The site on this bacterial response regulator poses a mixed chemical problem. Aromatic side chains on its helices lie among acidic and basic residues, and the neighbouring loops expose backbone groups. A binder has to cover the nonpolar surface without burying charges or hydrogen-bonding groups that have no partner.

The binder is an antibody Fv, with its heavy chain (HC) and light chain (LC) each numbered sequentially. Residues without a chain label belong to the target. All structures and effects on binding described here are computed predictions, not laboratory measurements.

Target sequence: MKPVILVIDDQKDERKLVRLLLRQYDCELVEASGAREGLEAARKRSPRLILIDHNMPGMSGYDAVFEMRQDALLRNTPVIMLTSRKFDPGFKEYMGMQGVSFLAKPVQAGTLVSTLTGLIGPLAKARPAGAPPAVPAAG

Starting design: VH: DVQLQESGPGLVKPSQSLSLTCTVTGYSITSLYDWNWIRQFPGNELEWMGYISSSGITYYNPSLKSRISITRDTSKNQFFLQLNPVTTEDTATYYCARPGDGTEALGYWGQGTLVTVSA VL: DIKMTQSPSLMSASPGEKVTMTCSASSSVGLLYWYQQKPRSSPKPWIYLASYLISGVPARFSGSGSGTSYSLTISSMEAEDAATYYCQQRAYGLTTFGAGTKLEIK

This is the structural model for those sequences.
Amino acid sequence: MKPVILVIDDQKDERKLVRLLLRQYDCELVEASGAREGLEAARKRSPRLILIDHNMPGMSGYDAVFEMRQDALLRNTPVIMLTSRKFDPGFKEYMGMQGVSFLAKPVQAGTLVSTLTGLIGPLAKARPAGAPPAVPAAG
Amino acid sequence: DVQLQESGPGLVKPSQSLSLTCTVTGYSITSLYDWNWIRQFPGNELEWMGYISSSGITYYNPSLKSRISITRDTSKNQFFLQLNPVTTEDTATYYCARPGDGTEALGYWGQGTLVTVSA
Amino acid sequence: DIKMTQSPSLMSASPGEKVTMTCSASSSVGLLYWYQQKPRSSPKPWIYLASYLISGVPARFSGSGSGTSYSLTISSMEAEDAATYYCQQRAYGLTTFGAGTKLEIK
């Protein structure tokens, strides 16, 4: 079953970048344009990982993480926070205890994939249309 | 060297509009942070009023939502508070503030400006 | 809407005394901060995320708590610590301050 990855960002160009960076992998990318929409999608789709922007109107990325950790379905879902901001070590430590990793914007493919792999294991490559199914190596 | 400075009339009559300016130096209001208005009543209680984000999106305290407007002029690096209409209960010291680097705490505040609302 | 209750509203301490003040929330909060305010000055961040000291804050200060119950402690009161202390929360996009604890030196 291919993993579901959710991206939450109010800017469609940022979501498009994530989509392009992940298109070579066999995963389903679900997109949300704000924290409220994203939380609804997360409860419905049970993503293996959530990418979230911090700077969103109304509810920030942190506000959304706080609510996820109150929800039994999402309490343990890994989160990558995408941000251009720098945070003090204490802030990073606190968020790390909440299951949050940080990636700098602009998001780069190598850094994104290596961080995803560390959190949820390697993603299978997407197959060209019409190619026979690949069988992943046992891990 | 990030500095915030409030300005505006110190006396406003009931039923009129309160309008304040925050002038920011040393950092662009369009960069990375939310730009807040906070007020402190004569009994020292603090109330967060709302903010305008670096992208120009506003978020308000629900208790004020029918009366508050926060706007900005990016060419002057200023943001504004309008509260309309006011009553004597709006008498307070008004601060503008920005989160500090790295903690999300409100680390940069103006010196505050007292606004008295009286007939 | 989360209500923040600080206790006591006013307290005094002699130099060297241990001081503890509390901040309670009506429901769980996301981010909890403490601010120090002296007369004729704006509030200053003092403790972030319940327990991390802002740079430059003396080591005699500490913070603790989680969920709905938080405290600020001064291990040994000094005259410069006389001030009003506010807790502040952020949850669900909203920011709320406690009413403050005024700490005076005896």

In the starting model, HC E104 forms a salt bridge with R85 and lies against F87 and F91, while HC L32 and HC Y33 also meet R85. LC Y48, LC L49 and LC Y52 cover the helical patch of G90, F91 and Y94. On another helix, LC L31 rests on Y62, LC R90 pairs with D63, and LC Y92 contacts F66 and E67.

## Mutant 1: LC G93→D

LC G93→D, in CDR-L3, gives a much lower predicted affinity than the starting design. The glycine only grazes G58 and D63, and with aspartate the model finds no reliable binding arrangement. A carboxylate near D63 may be repelled, or there may be no room for a side chain.

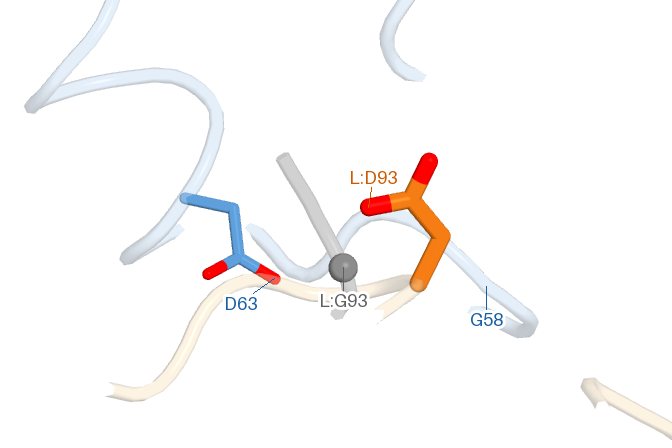
LC G93→D near G58 and D63, with the old residue in gray, the new side chain in orange and target residues in blue. Dashes in these pictures mark polar contacts in a single prediction; the discussion ignores those that don't recur across predictions.

## Mutant 2: LC R90→Q

LC R90→Q, also in CDR-L3, is predicted to boost binding and becomes the best design so far. The salt bridge to D63 disappears, and glutamine makes no lasting target contact. However, LC Y92 leaves F66, settles against M59 and D63, and hydrogen-bonds to D63 through its backbone. Removing the long arginine plausibly lets the loop sit better, which may be worth more than the ion pair. The edit is carried forward.

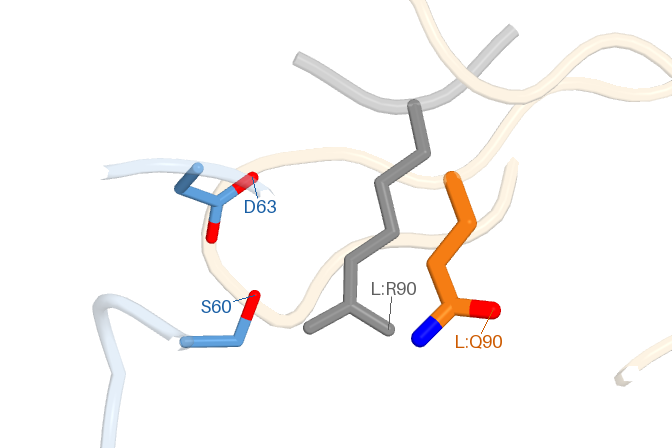
LC R90→Q with target residues S60 and D63.

## Mutant 3: LC V29→R

The CDR-L1 edit LC V29→R comes out behind the best design so far in the prediction. Valine has no persistent contact with the target, whereas arginine reaches F66. The valine may support the loop from within, so that a long, charged replacement costs more than the new contact returns.

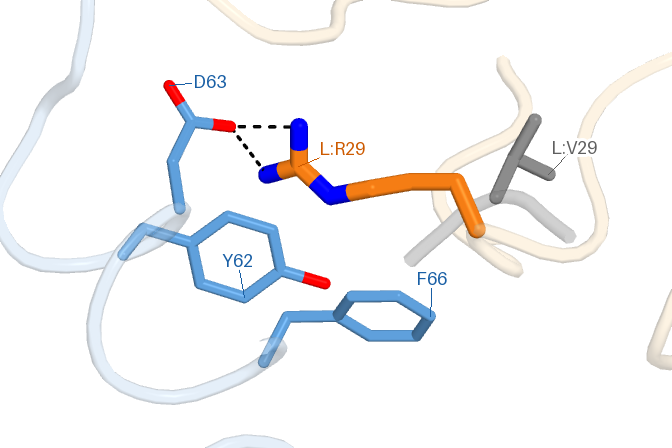
LC V29→R with Y62, D63 and F66 of the target.

## Mutant 4: LC Y48→N

Predicted affinity is lower with LC Y48→N, a framework edit next to CDR-L2. Tyrosine lies against G90 and F91, but asparagine only brushes F91. LC Y52 also loses its hydrogen bond to E93, while the backbones of HC G100 and HC T103 gain bonds to R85. Those gains apparently cannot replace the aromatic cover on this helix.

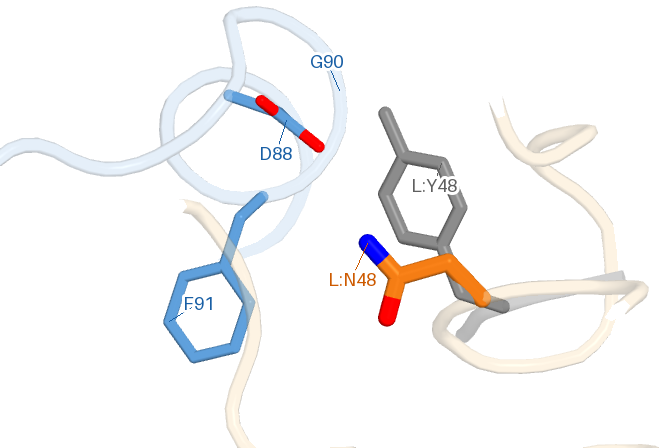
LC Y48→N with target residues D88, G90 and F91.

## Mutant 5: LC G93→P

LC G93→P is predicted to diminish binding. In the best design so far, this CDR-L3 glycine makes a backbone-to-backbone hydrogen bond with G58. Proline keeps no stable contact, and LC Y92 gains contact with G58 while losing its packing and hydrogen bond with E67. Proline lacks an amide hydrogen and restricts the backbone, and either could disturb the loop. Together with the aspartate result, this suggests that glycine's small size and flexibility matter here.

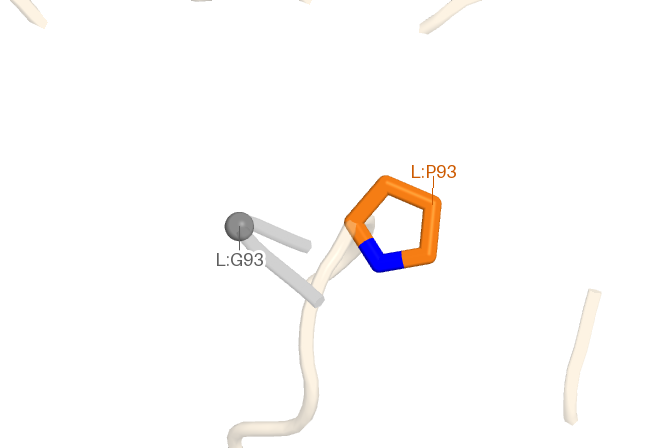
LC G93→P, with the old binder laid onto the new pose and no target residue close enough to draw.

## Mutant 6: LC L31→I

With LC L31→I in CDR-L1, predicted affinity is much lower. Both isomers rest on Y62, but contacts elsewhere lapse: HC E104 against F87, LC Y92 against E67, and the hydrogen bond from LC Y52 to E93. Isoleucine branches closer to the backbone and may shift how the whole Fv sits, although the local contact does not explain so large a drop.

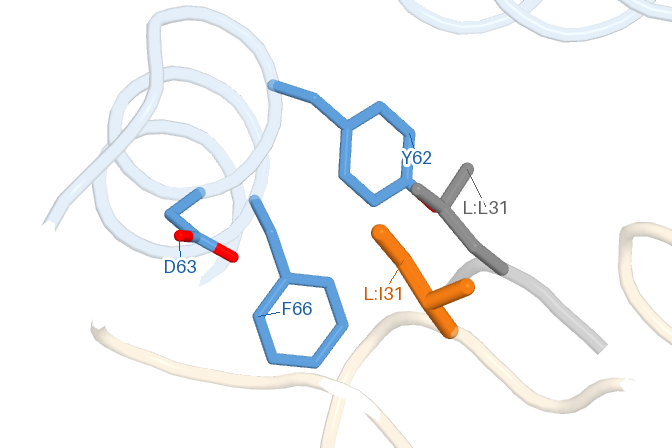
LC L31→I alongside Y62, D63 and F66.

## Mutant 7: HC L32→K

HC L32→K, in CDR-H1, falls far behind in the prediction. Leucine sits against S84 and R85, and the lysine mutant cannot be placed on the target with confidence. A positive charge beside R85 is a possible cause, as is the loss of leucine's compact nonpolar shape.

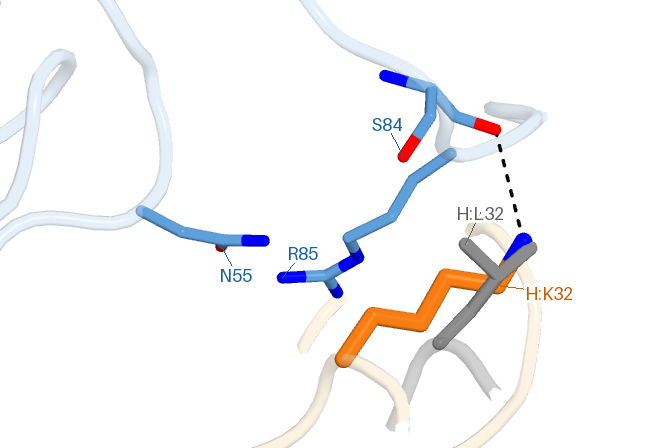
HC L32→K with target residues N55, S84 and R85.

## Mutant 8: LC Y92→R

The CDR-L3 edit LC Y92→R is predicted to diminish binding sharply. Tyrosine spreads over M59, D63 and E67, hydrogen-bonding to E67 and, through its backbone, to D63. Arginine keeps only E67, with which it forms a salt bridge, and the backbone bond to D63 passes to LC G93. Charge pairing seems a poor substitute for the ring's broad contact, even on an acidic surface.

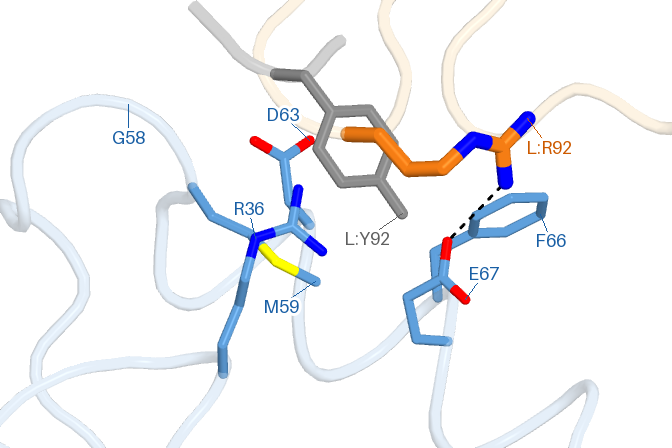
LC Y92→R with R36, G58, M59, D63, F66 and E67 of the target.

## Mutant 9: HC T103→L

Predicted affinity is far lower for HC T103→L in CDR-H3. Threonine makes only glancing contact with D88 and F91, yet leucine leaves the model unsure of the complex. Such light contacts do not account for the loss. A larger, nonpolar side chain might distort the loop between HC G102 and HC E104, both of which engage the target.

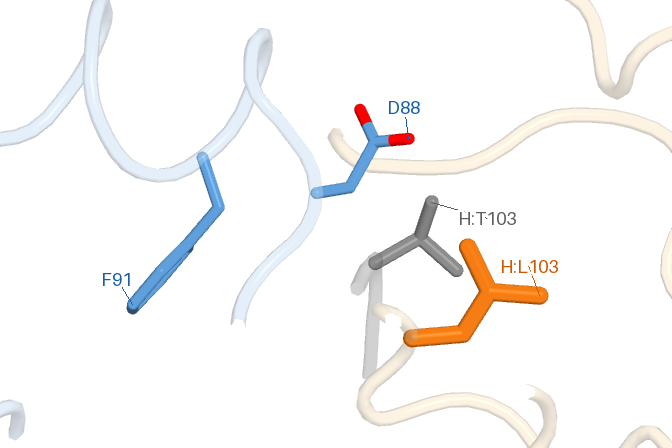
HC T103→L near D88 and F91.

## Mutant 10: HC L32→F

HC L32→F lowers predicted affinity by a wide margin. Leucine's fit against S84 and R85 gives way to an uncertain binding arrangement. Phenylalanine is uncharged and nonpolar, so charge cannot be the whole explanation at this CDR-H1 position. Size or shape is a likelier common cause.

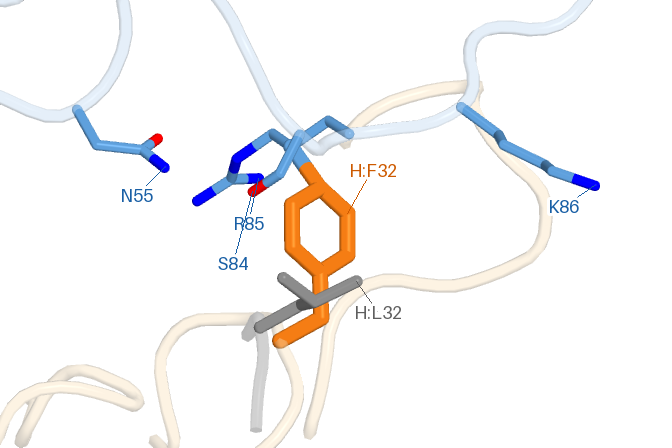
HC L32→F with target residues N55, S84, R85 and K86.

## Mutant 11: LC A50→V

LC A50→V, in CDR-L2, leaves predicted binding about unchanged and is not kept. Neither residue makes a sustained target contact. Although nearby LC L49 and LC Y52 both meet Y94, a little more bulk at this position appears neither to help nor to obstruct them.

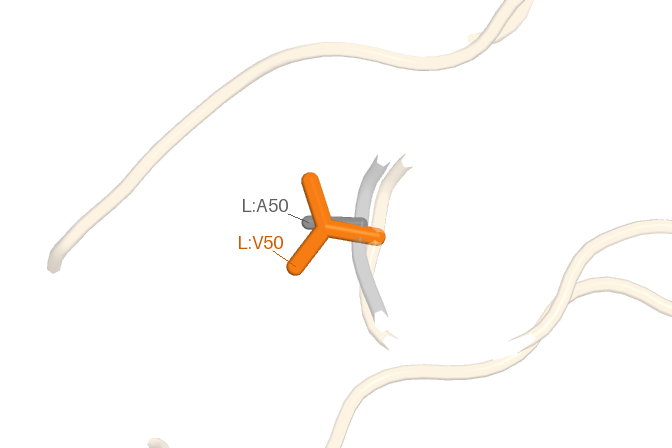
LC A50→V, with no target residue near enough to be shown.

## Mutant 12: HC Y59→S

The CDR-H2 edit HC Y59→S comes out roughly level in the prediction, so the best design so far keeps its tyrosine. The ring lies against G58, and serine gives up that contact at no evident cost. The contact is probably peripheral: a residue can touch the target without contributing much.

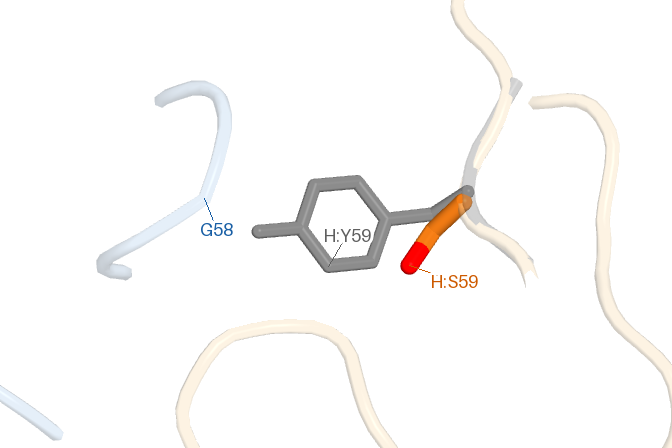
HC Y59→S with G58 of the target.

## Mutant 13: HC G102→H

HC G102→H, in CDR-H3, is predicted to diminish binding greatly. Histidine preserves glycine's backbone-to-backbone hydrogen bond with D88, adds a bond to the K86 backbone, and lies against F87 and D88. The HC T103 backbone gains a bond to R85 and LC Y48 engages D88, while LC Y52 loses its bond to E93. These mostly added contacts do not explain the outcome. Loop strain or the burial of polar groups could be a hidden cost.

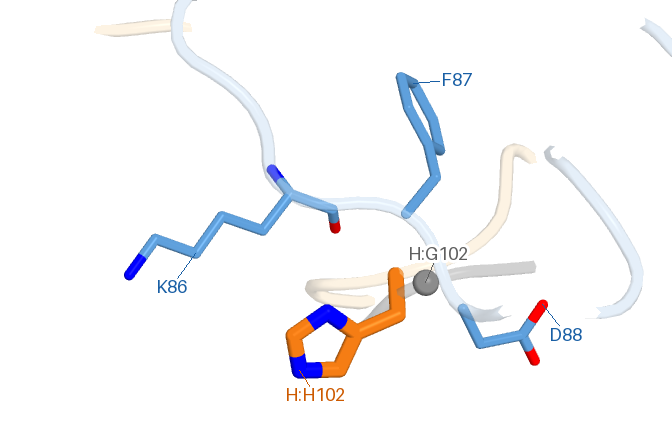
HC G102→H alongside K86, F87 and D88.

## Mutant 14: HC L32→Y

HC L32→Y comes out far behind in the prediction. Where leucine meets S84 and R85, tyrosine yields no dependable model of the complex. As with lysine and phenylalanine, the side chain reaches farther than leucine, which suggests that space beside this target loop is limited.

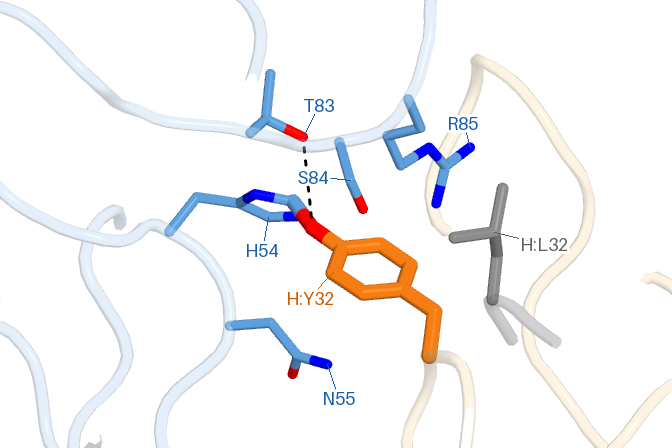
HC L32→Y with target residues H54, N55, T83, S84 and R85.

## Mutant 15: LC Y92→D

With LC Y92→D, predicted affinity is much lower. Aspartate forms a salt bridge with R36 but abandons tyrosine's contacts with M59, D63 and E67, and LC G93 again takes up a backbone bond to D63. Either charge can thus find a partner from this CDR-L3 position, yet both fare badly, pointing to the tyrosine's packing as the likely asset.

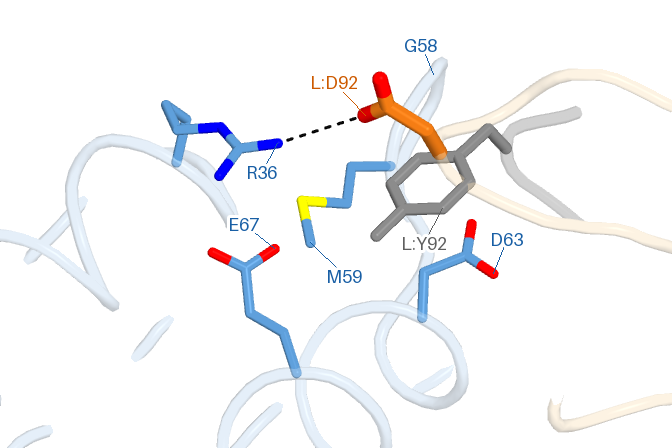
LC Y92→D with R36, G58, M59, D63 and E67 of the target.

## Mutant 16: HC P99→L

Predicted affinity is higher with HC P99→L, near the start of CDR-H3, and the edit is kept. Proline has no consistent target contact, and leucine only skims R85. That touch hardly explains the gain. Releasing proline's backbone constraint may help the loop present HC G102 and HC E104, or leucine may fill space better near R85.

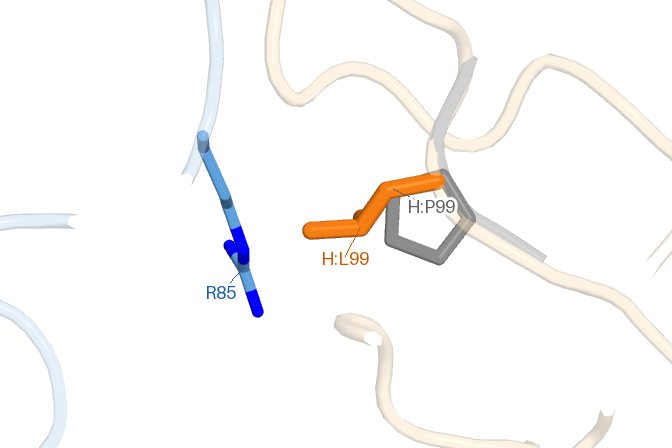
HC P99→L with target residue R85.

## The resulting design

The overall best design carries HC P99→L/LC R90→Q. It comes out far ahead of the starting design in the prediction, and its interface is modelled with confidence.

Final design: VH: DVQLQESGPGLVKPSQSLSLTCTVTGYSITSLYDWNWIRQFPGNELEWMGYISSSGITYYNPSLKSRISITRDTSKNQFFLQLNPVTTEDTATYYCARLGDGTEALGYWGQGTLVTVSA VL: DIKMTQSPSLMSASPGEKVTMTCSASSSVGLLYWYQQKPRSSPKPWIYLASYLISGVPARFSGSGSGTSYSLTISSMEAEDAATYYCQQQAYGLTTFGAGTKLEIK

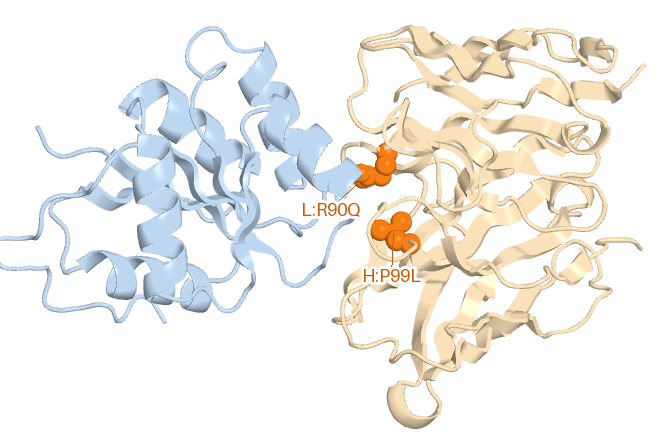
The whole final complex, with the target in pale blue, the binder in pale orange and the side chains from HC P99→L/LC R90→Q as orange spheres.

## What this target wants from a binder

The predictions favor aromatic cover on the helices: tyrosine at LC 48 over G90 and F91, and tyrosine at LC 92 against M59 and D63, with a hydrogen bond to E67. They favor leucine at LC 31 against Y62 and at HC 32 beside S84 and R85, where even the nonpolar alternatives tried do poorly. At the target's loops they favor glycine, with LC G93 and HC G102 bonding backbone to backbone with G58 and D88, respectively.

The modelled interface also includes the salt bridge from HC E104 to R85, HC Y33 against R85, LC L49 on F91 and Y94, and hydrogen bonds from LC Y52 to E93 and from the LC G30 backbone to Y94. No mutant tests these positions, so their importance is inferred from contacts alone. HC 59 and LC 50 tolerate the substitutions tried.

The predicted gains come from glutamine at LC 90 and leucine at HC 99, which make little or no target contact and probably help their loops sit well. The predictions argue against trading the tyrosines at LC 48 and LC 92 for small polar or charged residues, enlarging HC L32 or HC T103, replacing LC G93 or HC G102, and putting arginine at LC 29. On this surface, they appear to reward overall fit more than an extra contact or salt bridge.